How does a small protein grip a surface that is oily in the middle and charged at the edges? The target, a hydrolase from Actinomycetes, offers aromatic rings and prolines bordered by arginines, aspartates and polar loops. A binder must cover the former while giving the latter suitable partners.

Target sequence: MKIAAFDFDGTILFDGGIAEDTLDAIHGFQEAGNLAVAATGRSLATARFATTRFGLDFDYLVLNTGAVLADRDDTVLAKRFLDFSLVEDVVDTLSRHEGIALYGTTLTGRDSCFYHGVGFTKSGIVPDFQQANVHEMAGENFIGIPIWVPRDRPKLRAIIDEITATWDVECTTNQDFIDIIPTGSTKGNGLLGLIEHLGMRREDVKLVTFGDSWNDLSMHAIADRSFSFPWSPADVRAQTSFVTESVVAGLSLIDG

The starting design is a helical minibinder of 94 residues: MDVEELYEEVLAFLLYVHFIMYFFGTPDERQKELLDKAKELIKEEYEKTKDPNAKEFLEALLEIVKKMENTNGLSSFDKLIDKIEEKFEEFLKQ

In silico complex, binder last:
């Protein structure tokens, strides 16, 4: 059994969308009796919008950097939550920083704004996010706390340091954003959870991974063959079996 | 409004678009509205200003915002914001 795991952004999804030859190569891989799996930081909703728009139908999805596992019918197979008292403590502690905003992501895909300390437009246009009091949401299942720190990398780093010094959580970054997610949420752990769900032993699976950045290293580390790209950071390239020009080229290597 | 105030307002719209892309991953009506408003502000100031350096900056800004309308990637959008910030700093040095 072969399983190929693909990151989205910077791996299969670029500004022009998903290339037709990439779609064909992944579809051909599935037609040969193999599993194509998404391994992404995106939520179910944002991953599905991208896959539906471009006609890509993964067999399984490792979502929210391993916090959620879903099948092709959007059935949630496994999930990890942040402890609610921790969510309250994070929001209370961090809601004093100027130039940041705090949100909460729940299993239902609802994003609530708990604190908005970011500047404003003079035209009065603001994102249409529901304001919420975190202390009133005890019945919710939180899979993440997104934090927006626009255009201030030193502040972003200082907040990451505060989080990692204060709470037992995973903390990931992407551009101006920090995600607090449950401990153990990695793409690698998500894929191991999928193999277990399938009732298979790891040694009975040939795992191939495609990913361009640091949050892909966890899945590359457990792969039989791992692929990064010329645009990947040097330290990511050094930690994969191959550096490939494209998913198409990489998939042809495992067929041969 | 002057070019500096326009720049700050446009940047704020683009940062909100970047934020919406993070949560939704795709263009929606709110993203389109913000980008359209940014283009309107740029065009209005372009017609009003008599400073050739300001016109040049506003043309560059408009072209980058137009490119943003077809940008699907969070990292690609961030790089376009970087380019806008670079163009603004070049304008200020004149």
């Amino acid at each position: 059994m072969k399983i190929a795991a693909f990151d989205f952004d910077g791996t299969i999804l670029f500004d022009g969308g998903i290339a037709e030859d990439t779609l064909d190569a992944i579809h051909g891989f599935q037609e040969a009796g193999n599993l194509a799996v998404a391994a992404t930081g995106r939520s179910l909703a944002t991953a599905r919008f991208a896959t539906t728009r471009f006609g890509l139908d993964f067999d399984y999805l490792v979502l929210n950097t391993g916090a959620v596992l879903a099948d092709r019918d959007d059935t949630v197979l496994a999930k990890r939550f942040l402890d609610f008292s921790l969510v309250e403590d994070v929001v209370d502690t961090l809601s004093r920083h100027e130039g940041i905003a705090l949100y909460g992501t729940t299993l239902t895909g609802r994003d609530s704004c708990f604190y908005h300390g970011v500047g404003f437009t003079k035209s009065g246009i603001v994102p249409d996010f529901q304001q919420a009091n975190v202390h009133e949401m005890a019945g919710e299942n939180f899979i993440g706390i997104p934090i927006w720190v626009p255009r201030d990398r030193p502040k972003l780093r200082a907040i990451i340091d505060e989080i990692t010094a204060t709470w037992d959580v995973e903390c990931t970054t992407n551009q101006d954003f920090i995600d607090i997610i449950p401990t153990g949420s990695t793409k690698g752990n998500g894929l191991l959870g999928l193999i277990e769900h399938l009732g298979m032993r790891r040694e009975d699976v040939k795992l191939v991974t495609f990913g361009d950045s640091w949050n892909d290293l966890s899945m590359h580390a457990i792969a039989d063959r791992s692929f990064s790209f010329p645009w990947s950071p040097a330290d990511v390239r050094a930690q994969t079996s191959f550096v490939t020009e494209s998913v198409v080229a990489g998939l042809s290597l495992i067929d041969g | 409004m002057d070019v500096e105030e326009l720049y700050e307002e446009v940047l704020a719209f683009l940062l909100y678009v970047h934020f919406i892309m993070y949560f939704f991953g795709t263009p929606d009506e709110r993203q389109k509205e913000l980008l359209d408003k940014a283009k309107e502000l740029i065009k209005e100031e372009y017609e009003k200003t008599k400073d050739p350096n300001a016109k040049e900056f506003l043309e560059a800004l408009l072209e980058i915002v137009k490119k943003m309308e077809n940008t699907n990637g969070l990292s690609s959008f961030d790089k376009l914001i970087d380019k806008i910030e670079e163009k603004f700093e070049e304008f200020l040095k004149q």

Nothing here was measured in an experiment: all structures and effects on binding are computed predictions.

## Mutant 1: E85D

The binder's Glu85, on helix 4, forms a salt bridge with the target's Arg151. How does E85D change the predicted affinity? It lowers it sharply.

Aspartate keeps the bridge, while the binder's Leu74 loses the target's Phe177. Perhaps the shorter side chain reaches its partner only by shifting the helix, though the contacts hardly explain so large a loss.

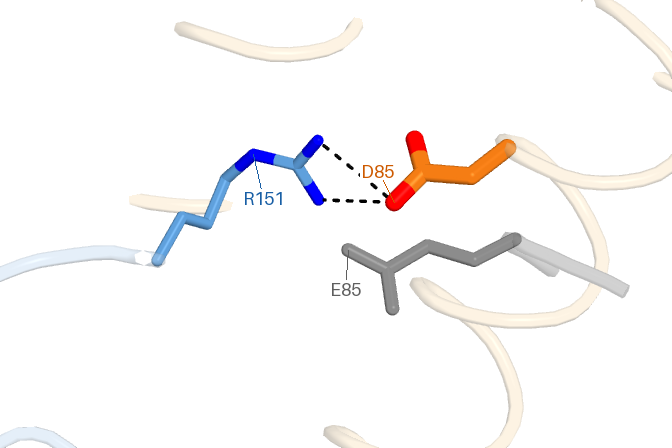
E85D beside the target's Arg151, with the old side chain gray, the new one orange and target residues blue. Each close-up shows one of several predicted models, with close polar atoms joined by dashes; the text follows the consensus of the predictions, so the two can differ.

## Mutant 2: F19Y

Phe19, on the binder's helix 1, lies among the target's Tyr103, Pro127, Phe129, Trp148 and Phe177. Is F19Y a worse binder than the running best, still the starting design? No, it is predicted to bind about the same.

The new hydroxyl makes a hydrogen bond to Tyr103, but contact with Pro127 and Phe177 goes. Gain and loss may cancel, and phenylalanine stays.

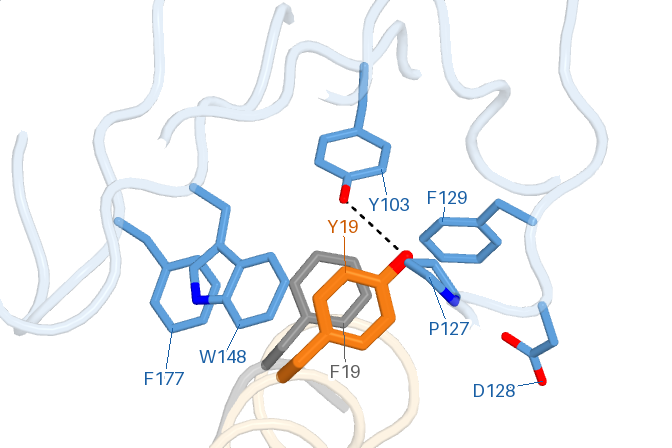
F19Y among the target's Tyr103, Pro127, Phe129, Trp148 and Phe177.

## Mutant 3: I81L

The binder's Ile81, on helix 4, rests against the target's Arg151. If we introduce I81L, does binding go down? No, it is predicted to go up, and this mutant becomes the running best.

Leucine keeps that contact. Elsewhere, the binder's His18 meets the target's Asp176, and the backbone of its Gly73 hydrogen-bonds to the target's Asp15. Leucine generally suits helices better than isoleucine and may seat this one more comfortably.

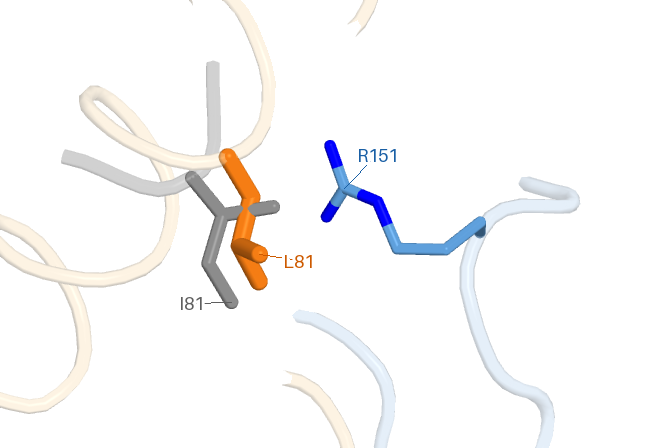
I81L next to the target's Arg151.

## Mutant 4: P27E

Pro27, in a binder loop, only grazes the target's Arg53. Is P27E good or bad for predicted binding? Neither, so proline stays.

Glutamate brushes the target's Phe49 and Arg53 without forming a salt bridge, and the binder's Asn72 and Gly73 lose their backbone hydrogen bonds to Asp15. An opposite charge nearby is evidently not enough.

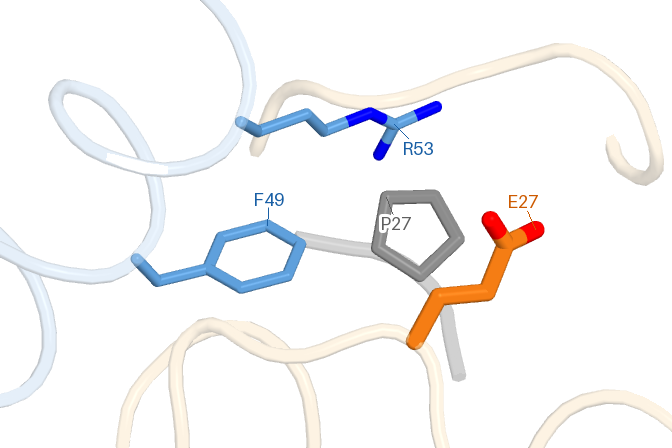
P27E near the target's Phe49 and Arg53.

## Mutant 5: D78S and L81Y

On helix 4, the binder's Asp78 bridges to the target's Arg151 and Arg153, touches Gln175 and sits near the like-charged Asp176. Leu81 leans on Arg151. What do D78S and L81Y together do to affinity? They are predicted to cut it severely.

Serine hydrogen-bonds to Arg151 and Gln175, and tyrosine still touches Arg151, but position 78's salt bridges are gone. Their loss plausibly outweighs any relief from repulsion, although the larger ring may share the blame. Neither mutation is kept.

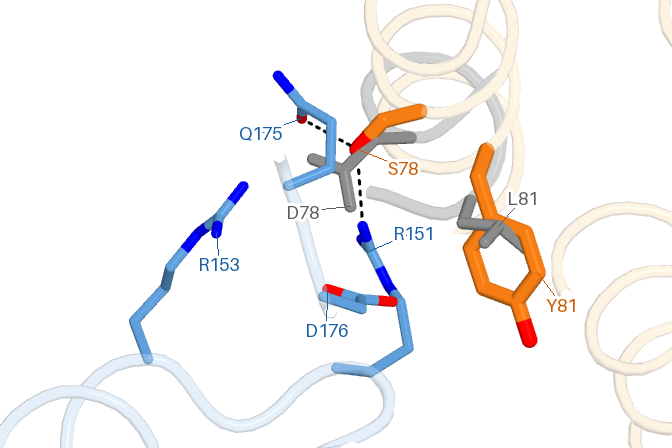
D78S and L81Y with the target's Arg151, Arg153, Gln175 and Asp176.

## Mutant 6: G73L and L81H

The binder's loop residue Gly73 makes a backbone hydrogen bond to the target's Asp15, while Leu81 contacts Arg151. With G73L and L81H, is the design worse than the running best? Yes, its modelled binding is far worse.

Neither new residue holds a steady contact, and the binder shifts on the target. The loop may need glycine's flexibility, or histidine may be a poor neighbour for arginine; this pair cannot tell us which. Both are dropped.

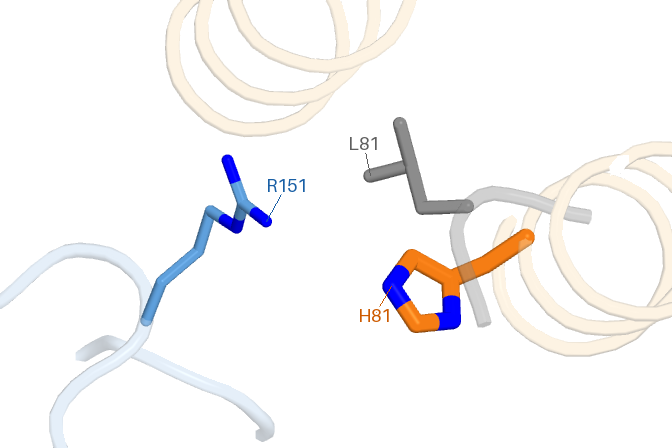
L81H near the target's Arg151.

## Mutant 7: H18N and R30H

His18, on the binder's helix 1, touches the target's Asp176 and Phe177. Arg30, on helix 2, forms a salt bridge with the target's Asp128. Does binding drop with H18N and R30H? Yes, the prediction falls, and the running best stands.

Asparagine hardly reaches the old partners, and histidine merely skims the target's Val126. Both side chains are shorter, so lost reach at either position could be responsible.

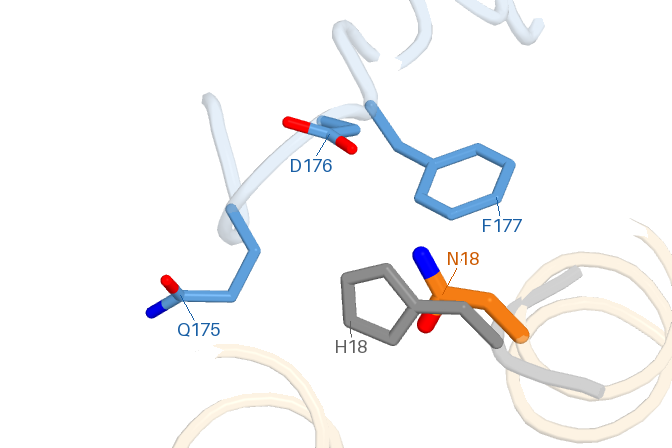
H18N beside the target's Gln175, Asp176 and Phe177.

## Mutant 8: F23L

The binder's Phe23, on helix 1, covers the target's Tyr103, Phe129 and Pro146. Does F23L help or hurt? In the prediction it does neither, and it is not adopted.

Leucine keeps these partners and adds Asp111, while other contacts rearrange. The patch seems to accept a hydrophobic side chain with or without a ring.

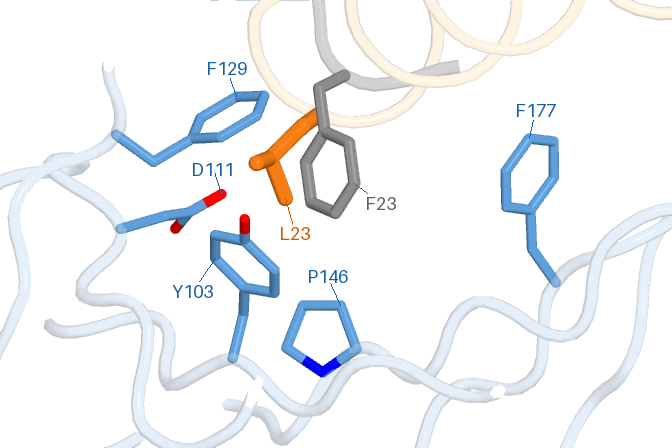
F23L among the target's Tyr103, Asp111, Phe129, Pro146 and Phe177.

## Mutant 9: S75Q

Ser75, on the binder's helix 4, scarcely reaches the target's Gln175. How does S75Q change affinity? It probably leaves the computed affinity unchanged, so serine remains.

Glutamine does settle against Gln175, and the binder's Glu5 gains a salt bridge to the target's Lys122. Such polar contacts may do little more than replace contacts with water.

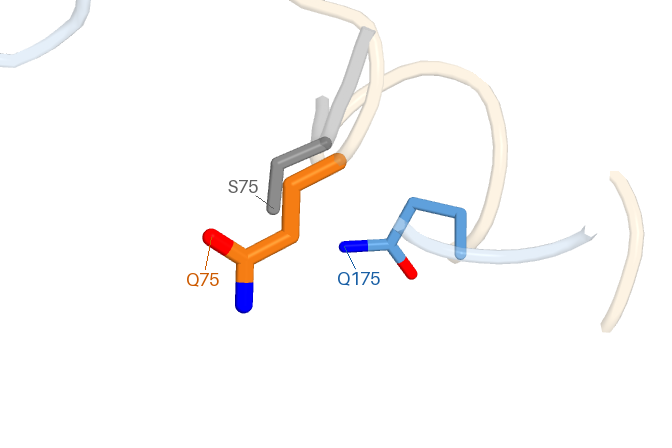
S75Q next to the target's Gln175.

## Mutant 10: L15N and F19L

On the binder's helix 1, Leu15 touches the target's Phe120 and Arg151, and Phe19 meets Tyr103, Pro127, Phe129 and Trp148. Do L15N and F19L make a worse binder than the running best? No, it is predicted to bind better, and both mutations are carried forward with I81L.

Asparagine lies against Trp148, Pro150 and Arg151, and leucine keeps the aromatic partners while giving up Pro127. The binder's Tyr16 gains a hydrogen bond to the target's His116, but that also appeared with F23L, without benefit. Smaller side chains may let the helix settle better, though neither mutation can be credited alone.

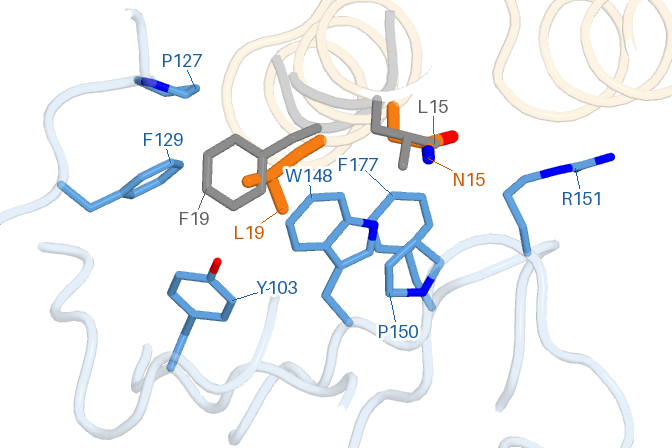
L15N and F19L with the target's Tyr103, Pro127, Phe129, Trp148, Pro150, Arg151 and Phe177.

## Mutant 11: F24R and N72T

The binder's Phe24, on helix 1, contacts the target's Phe129, and its loop residue Asn72 now hydrogen-bonds to the backbone of the target's Phe14. If we introduce F24R and N72T, does binding go down? No, it is expected to hold steady, and the running best is unchanged.

Arginine only skirts Thr46, Asp128 and Phe129, while threonine preserves the hydrogen bond. Both positions appear tolerant, unless opposing effects cancel.

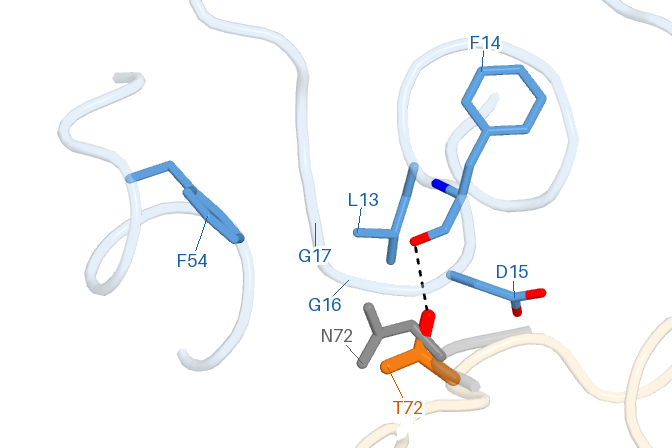
N72T beside the target's Phe14, Asp15 and Gly16.

## Mutant 12: P27E

In the current running best, the binder's Pro27 rests on the target's Phe49 and Arg53. Is P27E good or bad in this setting? Again the prediction says neither, and proline is retained.

Glutamate stays against Phe49 and forms a salt bridge with the target's Arg42. The bridge may only repay the cost of drawing charges out of water.

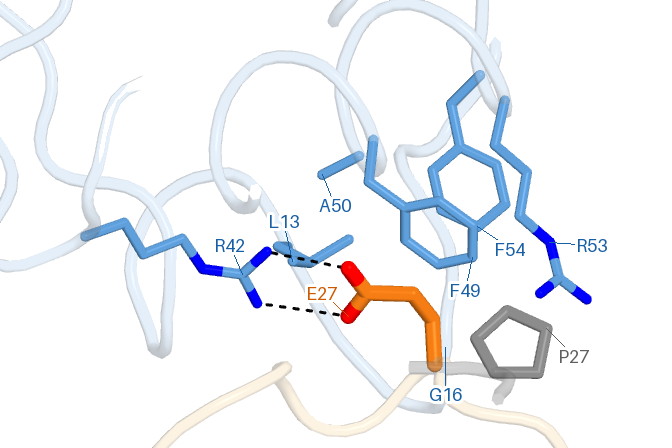
P27E near the target's Arg42, Phe49 and Arg53.

## Mutant 13: P27E and N72T

The binder's Pro27 contacts the target's Phe49 and Arg53, and Asn72 bonds to the backbone of Phe14. How does combining P27E with N72T change predicted affinity? It makes little difference, and neither is kept.

Glutamate now pairs with Arg53, and threonine adds hydrogen bonds to the target's Asp15. Glutamate's changing partners suggest that it has no firmly preferred position here.

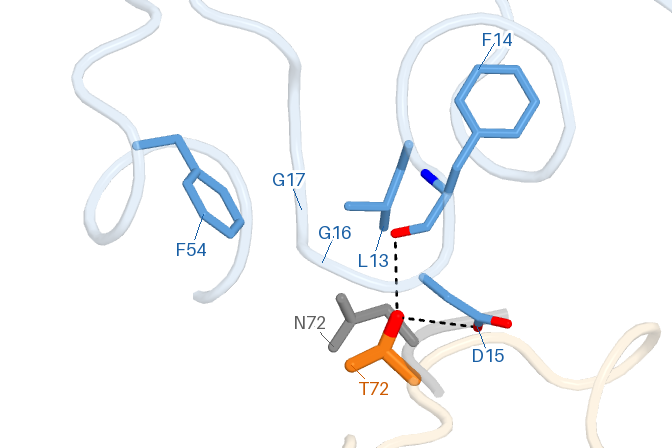
N72T with the target's Phe14, Asp15 and Gly16.

## Mutant 14: F24R

The binder's Phe24 lies against the target's Phe129. Is F24R alone worse than the running best? No, it is modelled to bind about as well, and nothing is carried forward.

Arginine again makes only glancing contact, and the binder's Tyr16 loses the target's His116. With N72T absent, this suggests that the ring at position 24 contributes little.

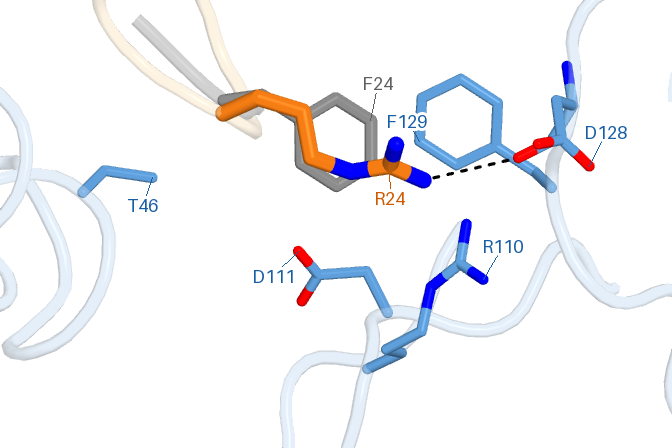
F24R near the target's Thr46, Asp128 and Phe129.

## Mutant 15: L81W and E85R

The binder's Leu81 touches the target's Arg151, and Glu85 forms a salt bridge with it. Does binding go down with L81W and E85R? Yes, the predicted drop is large, and both are rejected.

Tryptophan still touches Arg151, but position 85 now sets a positive charge beside it, and the binder's Asn15 loses hold of it. Repulsion is a likely cause, though tryptophan's bulk may contribute.

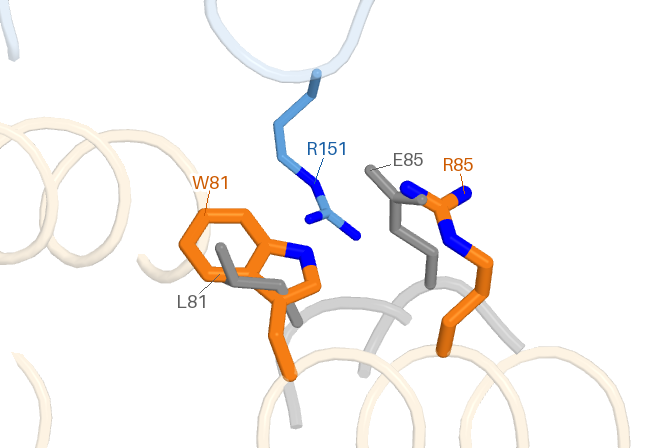
L81W and E85R beside the target's Arg151.

## What this target wants

The best design overall is mutant 10, which carries L15N, F19L and I81L. It is predicted to bind better than the start, with a confidently modelled interface.

Final sequence: MDVEELYEEVLAFLNYVHLIMYFFGTPDERQKELLDKAKELIKEEYEKTKDPNAKEFLEALLEIVKKMENTNGLSSFDKLLDKIEEKFEEFLKQ

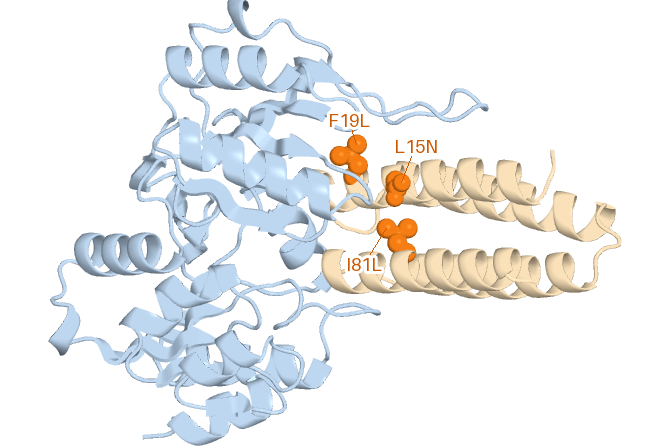
The final complex, with the target pale blue, the binder pale orange and the side chains that differ from the start as orange spheres.

The predictions favor a largely hydrophobic face on helix 1, against the target's Tyr103, Phe129, Pro146, Trp148 and Phe177. Binder positions 19 and 23 accept leucine or an aromatic ring, with Leu19 favored in company with Asn15. Tyr16 and Tyr22, never varied, add hydrogen bonds to the target's His116 and Asp179, and Glu9 bonds to the backbone of its Lys122 and Ser123.

On helix 4, they favor surrounding the target's Arg151 with the acidic Asp78, Asp82 and full-length Glu85, with leucine at 81. They argue against shortening Glu85. Removing or reversing these charges, putting a ring at 81, replacing Gly73, and shortening His18 or Arg30 also look risky, although each was tried only alongside another mutation. Positions 24, 27, 72 and 75 tolerate the substitutions tried, but extra polar contacts there bring no predicted gain.